Reading minibinder variants against a MarR family protein

The target is a MarR family protein from Streptomycetaceae.

Target sequence: MVNLDTGAVLPVPKSRTPHTMDGPYTLNACTDDAPLYALALSGAEWAAIDWVRSRGGAGAAVRVSPAVVAADIHTTVTTAKNALARLVRLNVLLKTSPRSQVYQLNPRRFWEGSGDAQVRACRRLDPPAIVPDAKAVAAARKAAAKFAGSAAAEQEPPGPPGAGSTPTIGAGR

Starting binder sequence: SPSVQELLAAFRAKAATSGDPDAVYEFAVSILAYFRREAEESGDARAYRAGRRQLVDYLFEYEEEDDEREERRERRRHHHH

Computed backbone of the complex, before any changes:
């Protein structure tokens, strides 16, 4: 007998979003979860993800002390607290018990265990999709503006001003 | 050099008497680093790992209390009550 949960939960992904890396609107593919590289994660936030994973947090809830994380990833407790809090806002971490500081990596993206157990975890937890926050959106907008500025910006008319070519600057650097 | 039990007692004392959470955390981070190093380098790894687990339990309690104090401190500074 096939596991009815896996068979029943195998719908074709409905996302029709083109796979583009160019625009900030790729951060809005919530049905497919935002890719981690689009979240503008700091080094401390990446290290905190790996710290939680290494403690079994990609398959179970784990107790997390920001001071222990800070000691282990070589940062301040404030930085570790902020990193964990942001990962929760992004739905990368799920906080399953508000009083015990118990966290689990979102089983939509992180699972080290059987596929049957992952399906049950997702059904039980009904975890939200991983989505960008204001910081991630701002970072994407800043990168896009800088790219547009250097390609054809008006801030510093580069060598090809007027007449569609570089009339004056073509000789100078 | 201080024993595991002496460091745990010192943390409890500092956490109970210090008004500066950053100093308490800095002390805890130092003790955690010390326990990790000694567990890796000494033949008494079991004692240092047990000490680390006990300190982590103390930290869970302290971090919850510190979060609550931080919220109350923000409100008091805004209101004269």
């Amino acid at each position: 007998m096939v596991n009815l949960d896996t068979g029943a939960v195998l719908p074709v992904p409905k996302s029709r979003t083109p796979h583009t890396m160019d625009g900030p609107y790729t951060l809005n593919a919530c049905t497919d979860d935002a890719p981690l590289y689009a979240l503008a994660l700091s080094g401390a936030e990446w290290a905190a993800i790996d710290w939680v994973r290494s403690r079994g947090g990609a398959g179970a809830a784990v107790r997390v002390s920001p001071a222990v994380v800070a000691a282990d990833i070589h940062t301040t407790v404030t930085t570790a607290k902020n990193a964990l809090a942001r990962l929760v806002r992004l739905n990368v971490l799920l906080k399953t018990s508000p009083r015990s500081q118990v966290y689990q990596l979102n089983p939509r993206r992180f699972w080290e265990g059987s596929g049957d157990a992952q399906v049950r975890a997702c059904r039980r937890l009904d975890p939200p999709a991983i989505v960008p926050d204001a910081k991630a959106v701002a970072a994407a907008r800043k990168a896009a503006a800088k790219f547009a500025g250097s390609a054809a910006a008006e801030q510093e008319p580069p060598g090809p001003p007027g007449a569609g070519s570089t009339p004056t600057i073509g000789a100078g650097r | 050099s201080p024993s595991v039990q002496e460091l745990l007692a010192a943390f409890r004392a500092k956490a109970a008497t210090s008004g500066d959470p950053d100093a308490v955390y800095e002390f805890a981070v130092s003790i955690l680093a010390y326990f990790r190093r000694e567990a890796e380098e000494s033949g008494d790894a079991r004692a240092y790992r047990a000490g680390r687990r006990q300190l982590v339990d103390y930290l869970f309690e302290y971090e919850e209390e510190d979060d609550e104090r931080e919220e109350r401190r923000e409100r008091r500074r805004h209101h004269h009550h």

Every structure described here, and every gain, loss or tie, is a computational estimate rather than a measurement.

Problem: Binder Arg36 (helix 2) and Arg52 (helix 3) both form salt bridges with target Asp72, and Arg52 lies near target Arg55. Does changing arginine 36 to tyrosine and arginine 52 to alanine tighten the grip?

Solution: Seemingly not; the predicted grip loosens greatly, and no reliable binding arrangement emerges. Leaving Asp72 without a positive partner is a likely cause, though the edits cannot be judged separately.

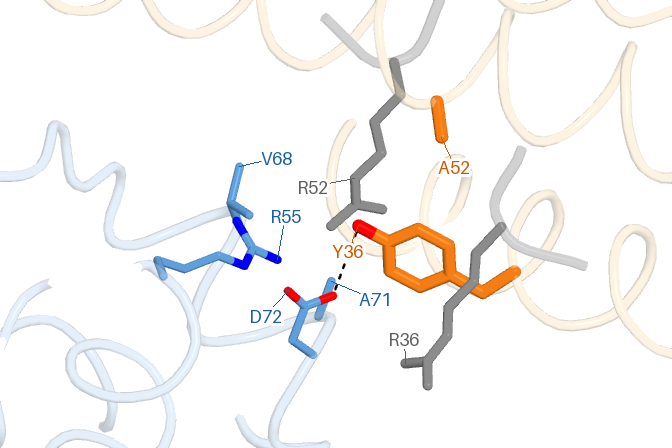
Arginine 36 to tyrosine and arginine 52 to alanine, with old side chains gray, new ones orange, and target residues, including Arg55 and Asp72, blue. The close-ups each come from a single predicted structure, whose polar contacts are dashed; the description keeps to bonds found in a majority of the models.

Problem: Binder Phe60, in helix 3, rests against the target loop residues Arg63, Val64 and Ser65. Is phenylalanine 60 to valine an upgrade?

Solution: No, a predicted downgrade. Valine reaches only Arg63 and is probably too small to cover the loop, a loss that new contacts elsewhere do not offset.

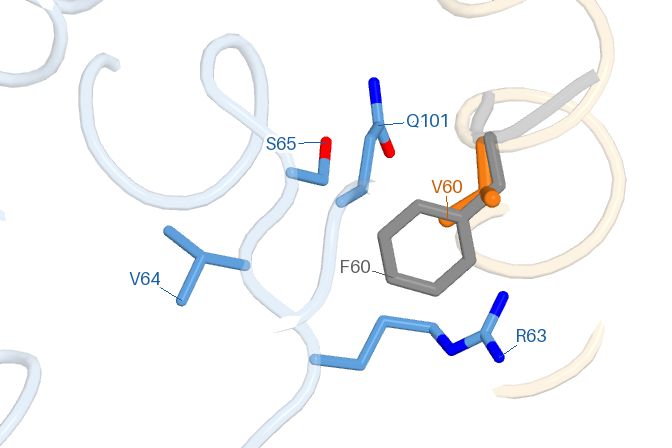
Phenylalanine 60 to valine, with target Arg63, Val64 and Ser65.

Problem: Near Phe60 in helix 3, binder Glu63 hydrogen-bonds to target Ser65 and the backbone of target Ala67. Could phenylalanine 60 to alanine with glutamate 63 to histidine give a tighter hold?

Solution: No, a far looser hold is predicted, and the binder's placement becomes uncertain. Removing the ring and the carboxylate together probably unfastens it from the loop.

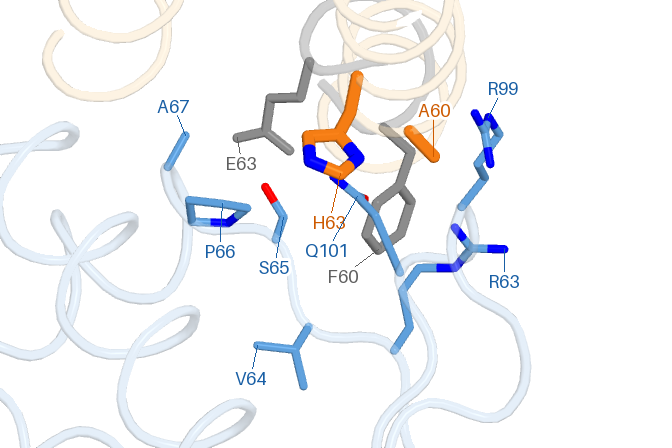
Phenylalanine 60 to alanine and glutamate 63 to histidine, with target Arg63 through Ala67.

Problem: Binder Arg36 pairs with the charge of Asp72, on a target helix. Does the arginine 36 to asparagine variant hold on more tightly?

Solution: Seemingly yes, by prediction, and it becomes the running best. Asn36 hydrogen-bonds to Asp72. Since binder Arg52 already supplies a salt bridge, a short neutral partner may ease the crowding of positive charges.

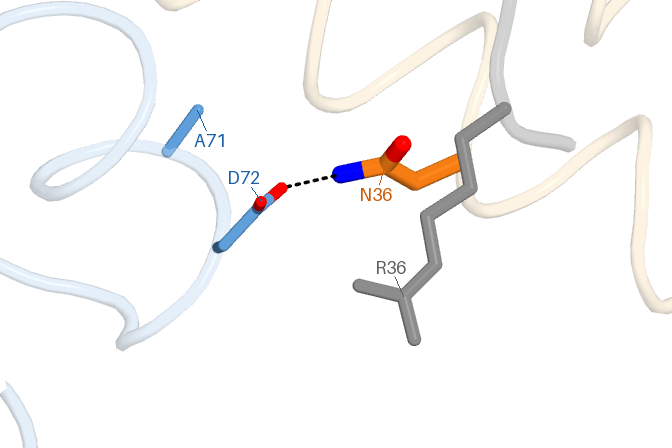
Arginine 36 to asparagine, with target Ala71 and Asp72.

Problem: In helix 2, binder Leu32 nestles against target Val68 and Ala71, while Asn36 bonds to target Asp72. Is leucine 32 to serine with asparagine 36 to tryptophan an upgrade?

Solution: No, a large computed downgrade, with no dependable docking. Serine may leave the nonpolar patch uncovered, and tryptophan may be too bulky.

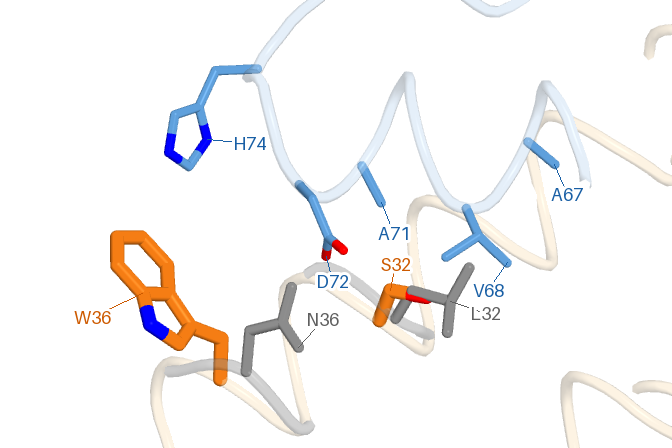
Leucine 32 to serine and asparagine 36 to tryptophan, laid onto the earlier pose beside target Val68, Ala71 and Asp72.

Problem: Binder Tyr25, in helix 2, leans on target Val77. Could tyrosine 25 to aspartate give a tighter hold?

Solution: No, the modelled hold is looser. Asp25 still touches Val77 and gains a salt bridge with target Lys81, but the binder shifts. Placing a charge beside nonpolar valine may cost more than the bridge returns.

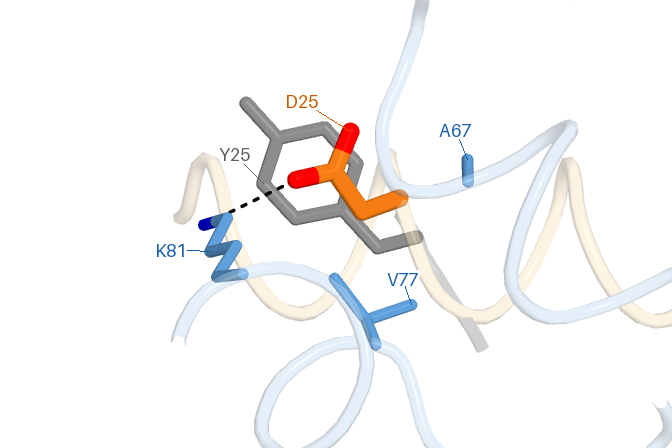
Tyrosine 25 to aspartate, with target Val77 and Lys81.

Problem: In the running best, binder Glu63 hydrogen-bonds to target Ser65 and Gln101. Does the glutamate 63 to leucine variant grip more tightly?

Solution: Seemingly not; its predicted grip loosens sharply, leaving no trustworthy placement. Leucine's side chain cannot make hydrogen bonds, which this polar site appears to need.

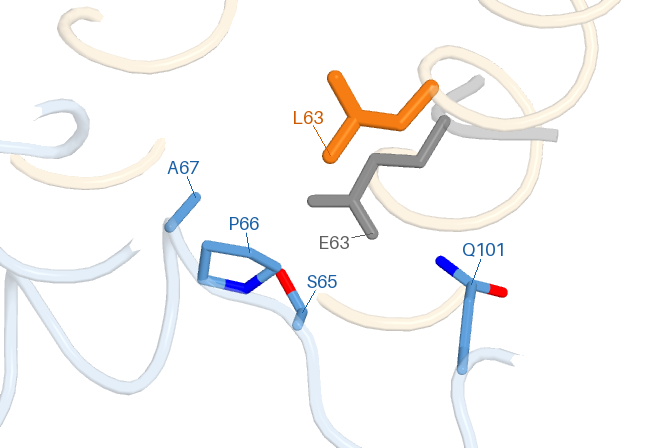
Glutamate 63 to leucine, laid onto the earlier pose beside target Ser65 and Gln101.

Problem: Binder Phe60 now covers target Gln101 as well as Arg63, Val64 and Ser65. Is phenylalanine 60 to glutamine an upgrade?

Solution: No, a large predicted downgrade. Gln60 keeps only the Arg63 contact, suggesting that a flexible polar chain cannot replace a broad, flat ring.

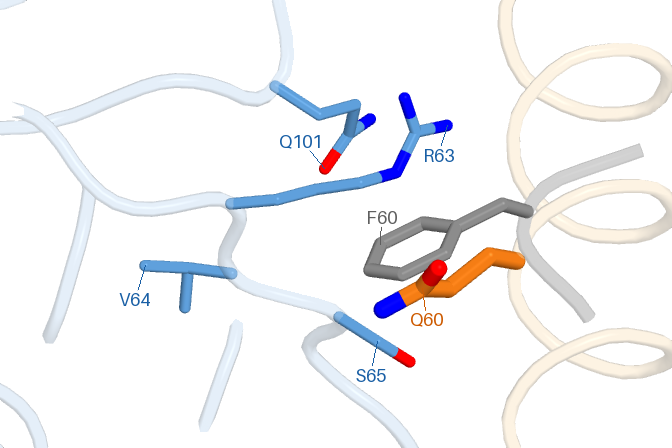
Phenylalanine 60 to glutamine, with target Arg63, Val64, Ser65 and Gln101.

Problem: Binder Tyr25 touches target Val77, while binder Asp67, in helix 3, makes no lasting target contact. Could tyrosine 25 to glutamine with aspartate 67 to alanine give a tighter hold?

Solution: Yes, a tighter predicted hold, and both edits enter the running best. Gln25 keeps Val77 and hydrogen-bonds to target Lys81, while the new alanine stays out of the interface. Binder Asp22 gains a salt bridge with Lys81 and binder Glu26 engages Val77, although Phe60 loses target Gln101. The richer polar network may explain the gain, but neither edit can claim it alone.

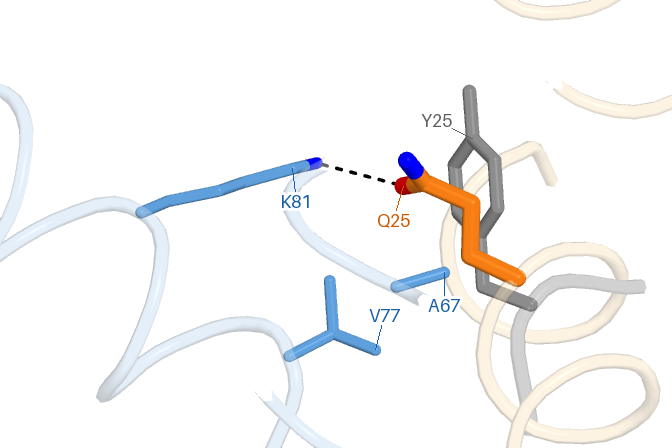
Tyrosine 25 to glutamine, with target Val77 and Lys81.

Problem: Binder Leu32 contacts target Val68 and Ala71, and binder Arg52 pairs with target Asp72. Does changing leucine 32 to methionine and arginine 52 to alanine tighten the grip?

Solution: Seemingly not; the computed grip loosens. Methionine preserves leucine's contacts, whereas Ala52 falls short of the target, so the lost salt bridge is the likelier cause.

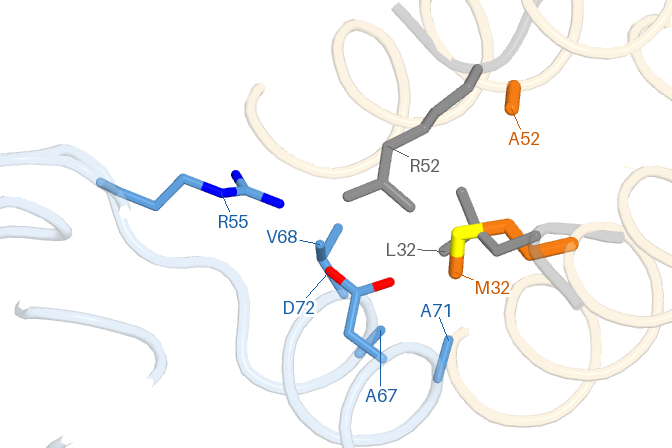
Leucine 32 to methionine and arginine 52 to alanine, with target Val68, Ala71 and Asp72.

Problem: Binder Gln25 touches target Val77 and hydrogen-bonds to target Lys81. Is glutamine 25 to leucine an upgrade?

Solution: No, more of a predicted sidegrade, so Gln25 stays. Leucine keeps Val77 but drops the hydrogen bond, while binder Phe60 regains target Gln101. Nonpolar contact may balance the lost bond.

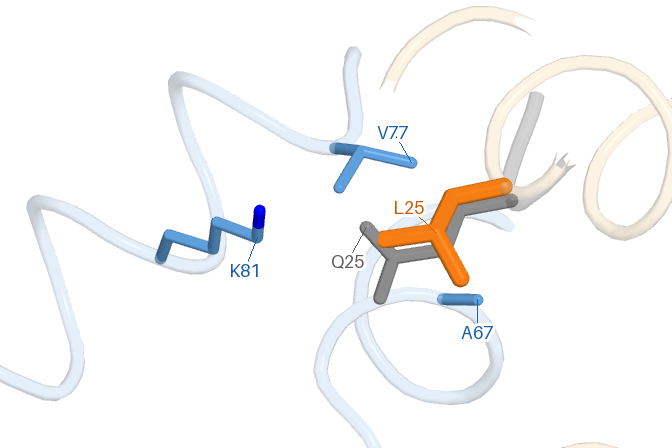
Glutamine 25 to leucine, with target Val77 and Lys81.

Problem: Binder Asn36 now only grazes target Asp72, and binder Phe60 lies along target Arg63 through Ser65. Could asparagine 36 to tyrosine with phenylalanine 60 to leucine give a tighter hold?

Solution: No, the expected hold is far looser, with no credible bound position. Losing the Phe60 ring fits the earlier setbacks there, though tyrosine's bulk may contribute.

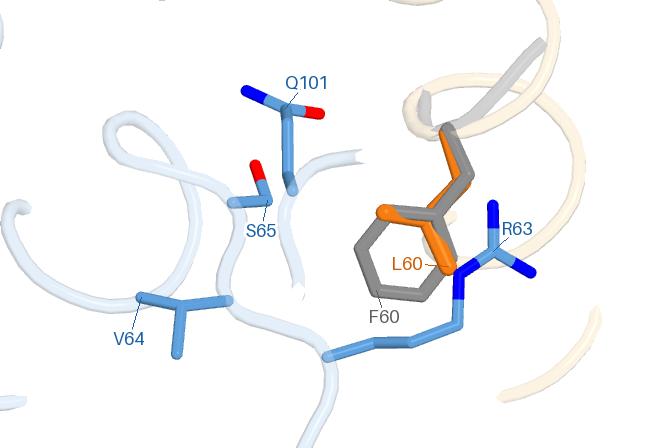
Phenylalanine 60 to leucine, laid onto the earlier pose beside target Arg63, Val64 and Ser65.

Problem: Binder Leu32 sits against target Val68 and Ala71. Does the leucine 32 to lysine variant hold on more tightly?

Solution: Seemingly not; its predicted grip is much weaker, and it cannot be placed reliably. Lysine would probably bury a charge against side chains unable to compensate for it.

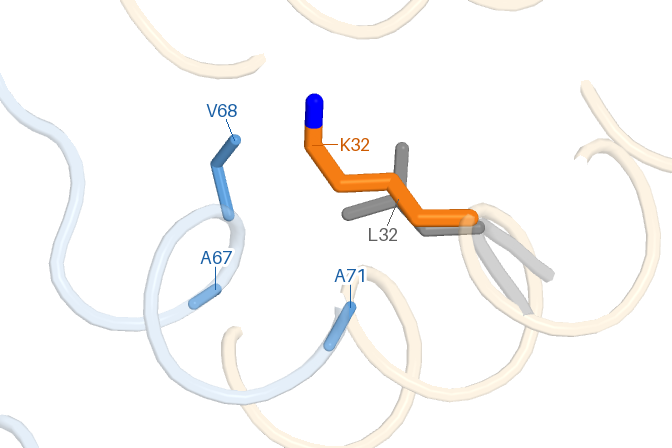
Leucine 32 to lysine, laid onto the earlier pose beside target Val68 and Ala71.

Problem: Binder Gln25 spans target Val77 and Lys81. Is glutamine 25 to aspartate an upgrade?

Solution: No, a modelled downgrade. Aspartate again touches Val77 and forms a salt bridge with Lys81, but binder Glu26 no longer rests against Val77. Another acid near binder Asp22 and Glu26 may unsettle this patch.

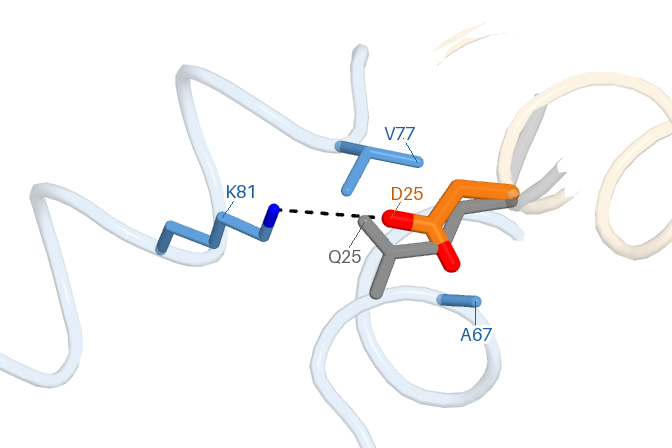
Glutamine 25 to aspartate, with target Val77 and Lys81.

Problem: In helix 3, binder Leu59 touches target Ala67, and binder Glu63 hydrogen-bonds to target Ser65. Could leucine 59 to isoleucine with glutamate 63 to tyrosine give a tighter hold?

Solution: No, a far looser computed hold, without a convincing complex. Losing the glutamate may be enough, as its replacement by leucine suggests; isoleucine's share is unknown.

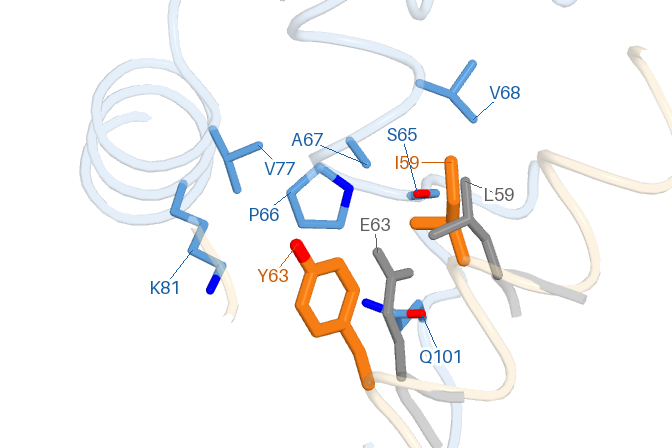
Leucine 59 to isoleucine and glutamate 63 to tyrosine, laid onto the earlier pose beside target Ser65, Ala67 and Gln101.

Problem: Binder Asn36 brushes target Asp72, which forms a salt bridge with binder Arg52. Does changing asparagine 36 to alanine and arginine 52 to tyrosine tighten the grip?

Solution: Seemingly not; the predicted grip loosens. Tyr52 hydrogen-bonds to Asp72, Ala36 makes no lasting contact, and binder Glu64 loses its salt bridge with target Arg63. A neutral bond may be a poor substitute for charge pairing here.

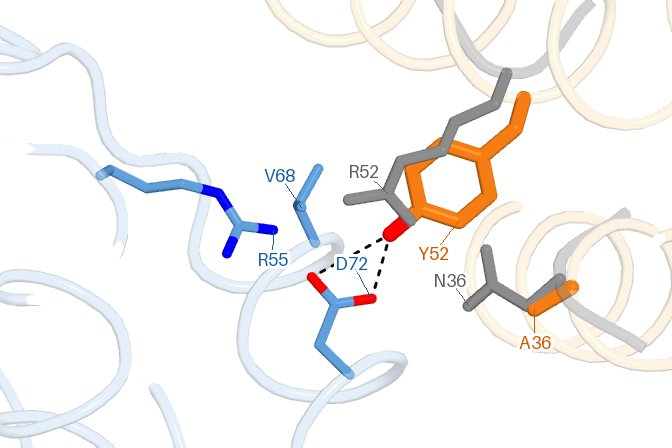
Asparagine 36 to alanine and arginine 52 to tyrosine, with target Arg55 and Asp72.

Problem: In helix 2, binder Val29 touches target Ala67 and Ala71, while binder Ala33 has no regular target partner. Is valine 29 to alanine with alanine 33 to arginine an upgrade?

Solution: Yes, a predicted upgrade, and both edits join the running best. Ala29 keeps target Ala67, while Arg33 takes over Ala71 and hydrogen-bonds to the backbone of target Thr75. Binder Leu59 also meets target Ser65. Arginine's reach plausibly extends the interface, though neither edit is tested alone.

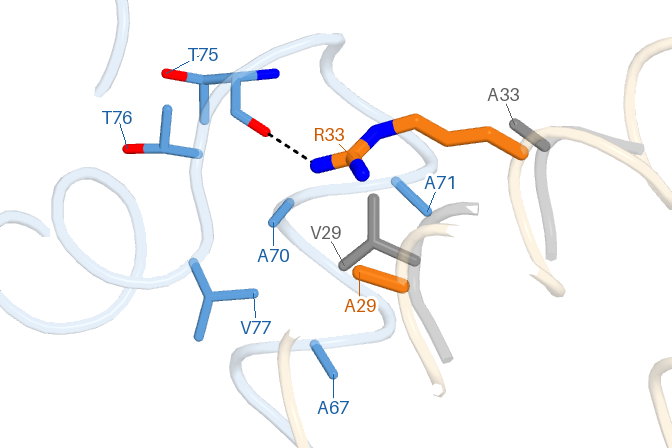
Valine 29 to alanine and alanine 33 to arginine, with target Ala67, Ala71 and Thr75.

This variant is the overall best, predicted to be far better than the start. It carries tyrosine 25 to glutamine, valine 29 to alanine, alanine 33 to arginine, arginine 36 to asparagine and aspartate 67 to alanine.

Final binder sequence: SPSVQELLAAFRAKAATSGDPDAVQEFAASILRYFNREAEESGDARAYRAGRRQLVDYLFEYEEEDAEREERRERRRHHHH

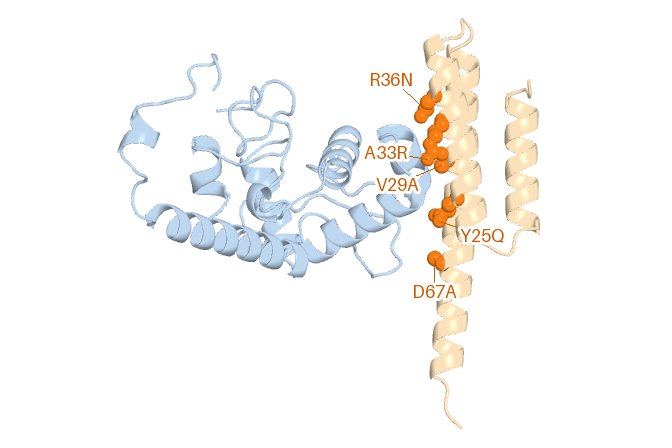
The final complex, with the target pale blue, the binder pale orange, and side chains that differ from the start as orange spheres.

The predictions favor a nonpolar center, with binder Leu32 and Val56 against target Val68, and a firm hold on the neighboring target loop through an aromatic ring at binder position 60 and a hydrogen-bonding glutamate at 63. At target Asp72, they favor the binder's positive Arg52 accompanied by short, neutral Asn36. Small Ala29 and long Arg33 are favored as a pair, and binder position 25 suits uncharged glutamine or leucine near target Val77 and Lys81.

The predictions argue against a positive charge at binder position 32, losing the ring at 60, and replacing Glu63. Replacing Arg52 also looks risky, although it is only tried alongside other edits. Aspartate at 25 is disfavored even though it makes a salt bridge.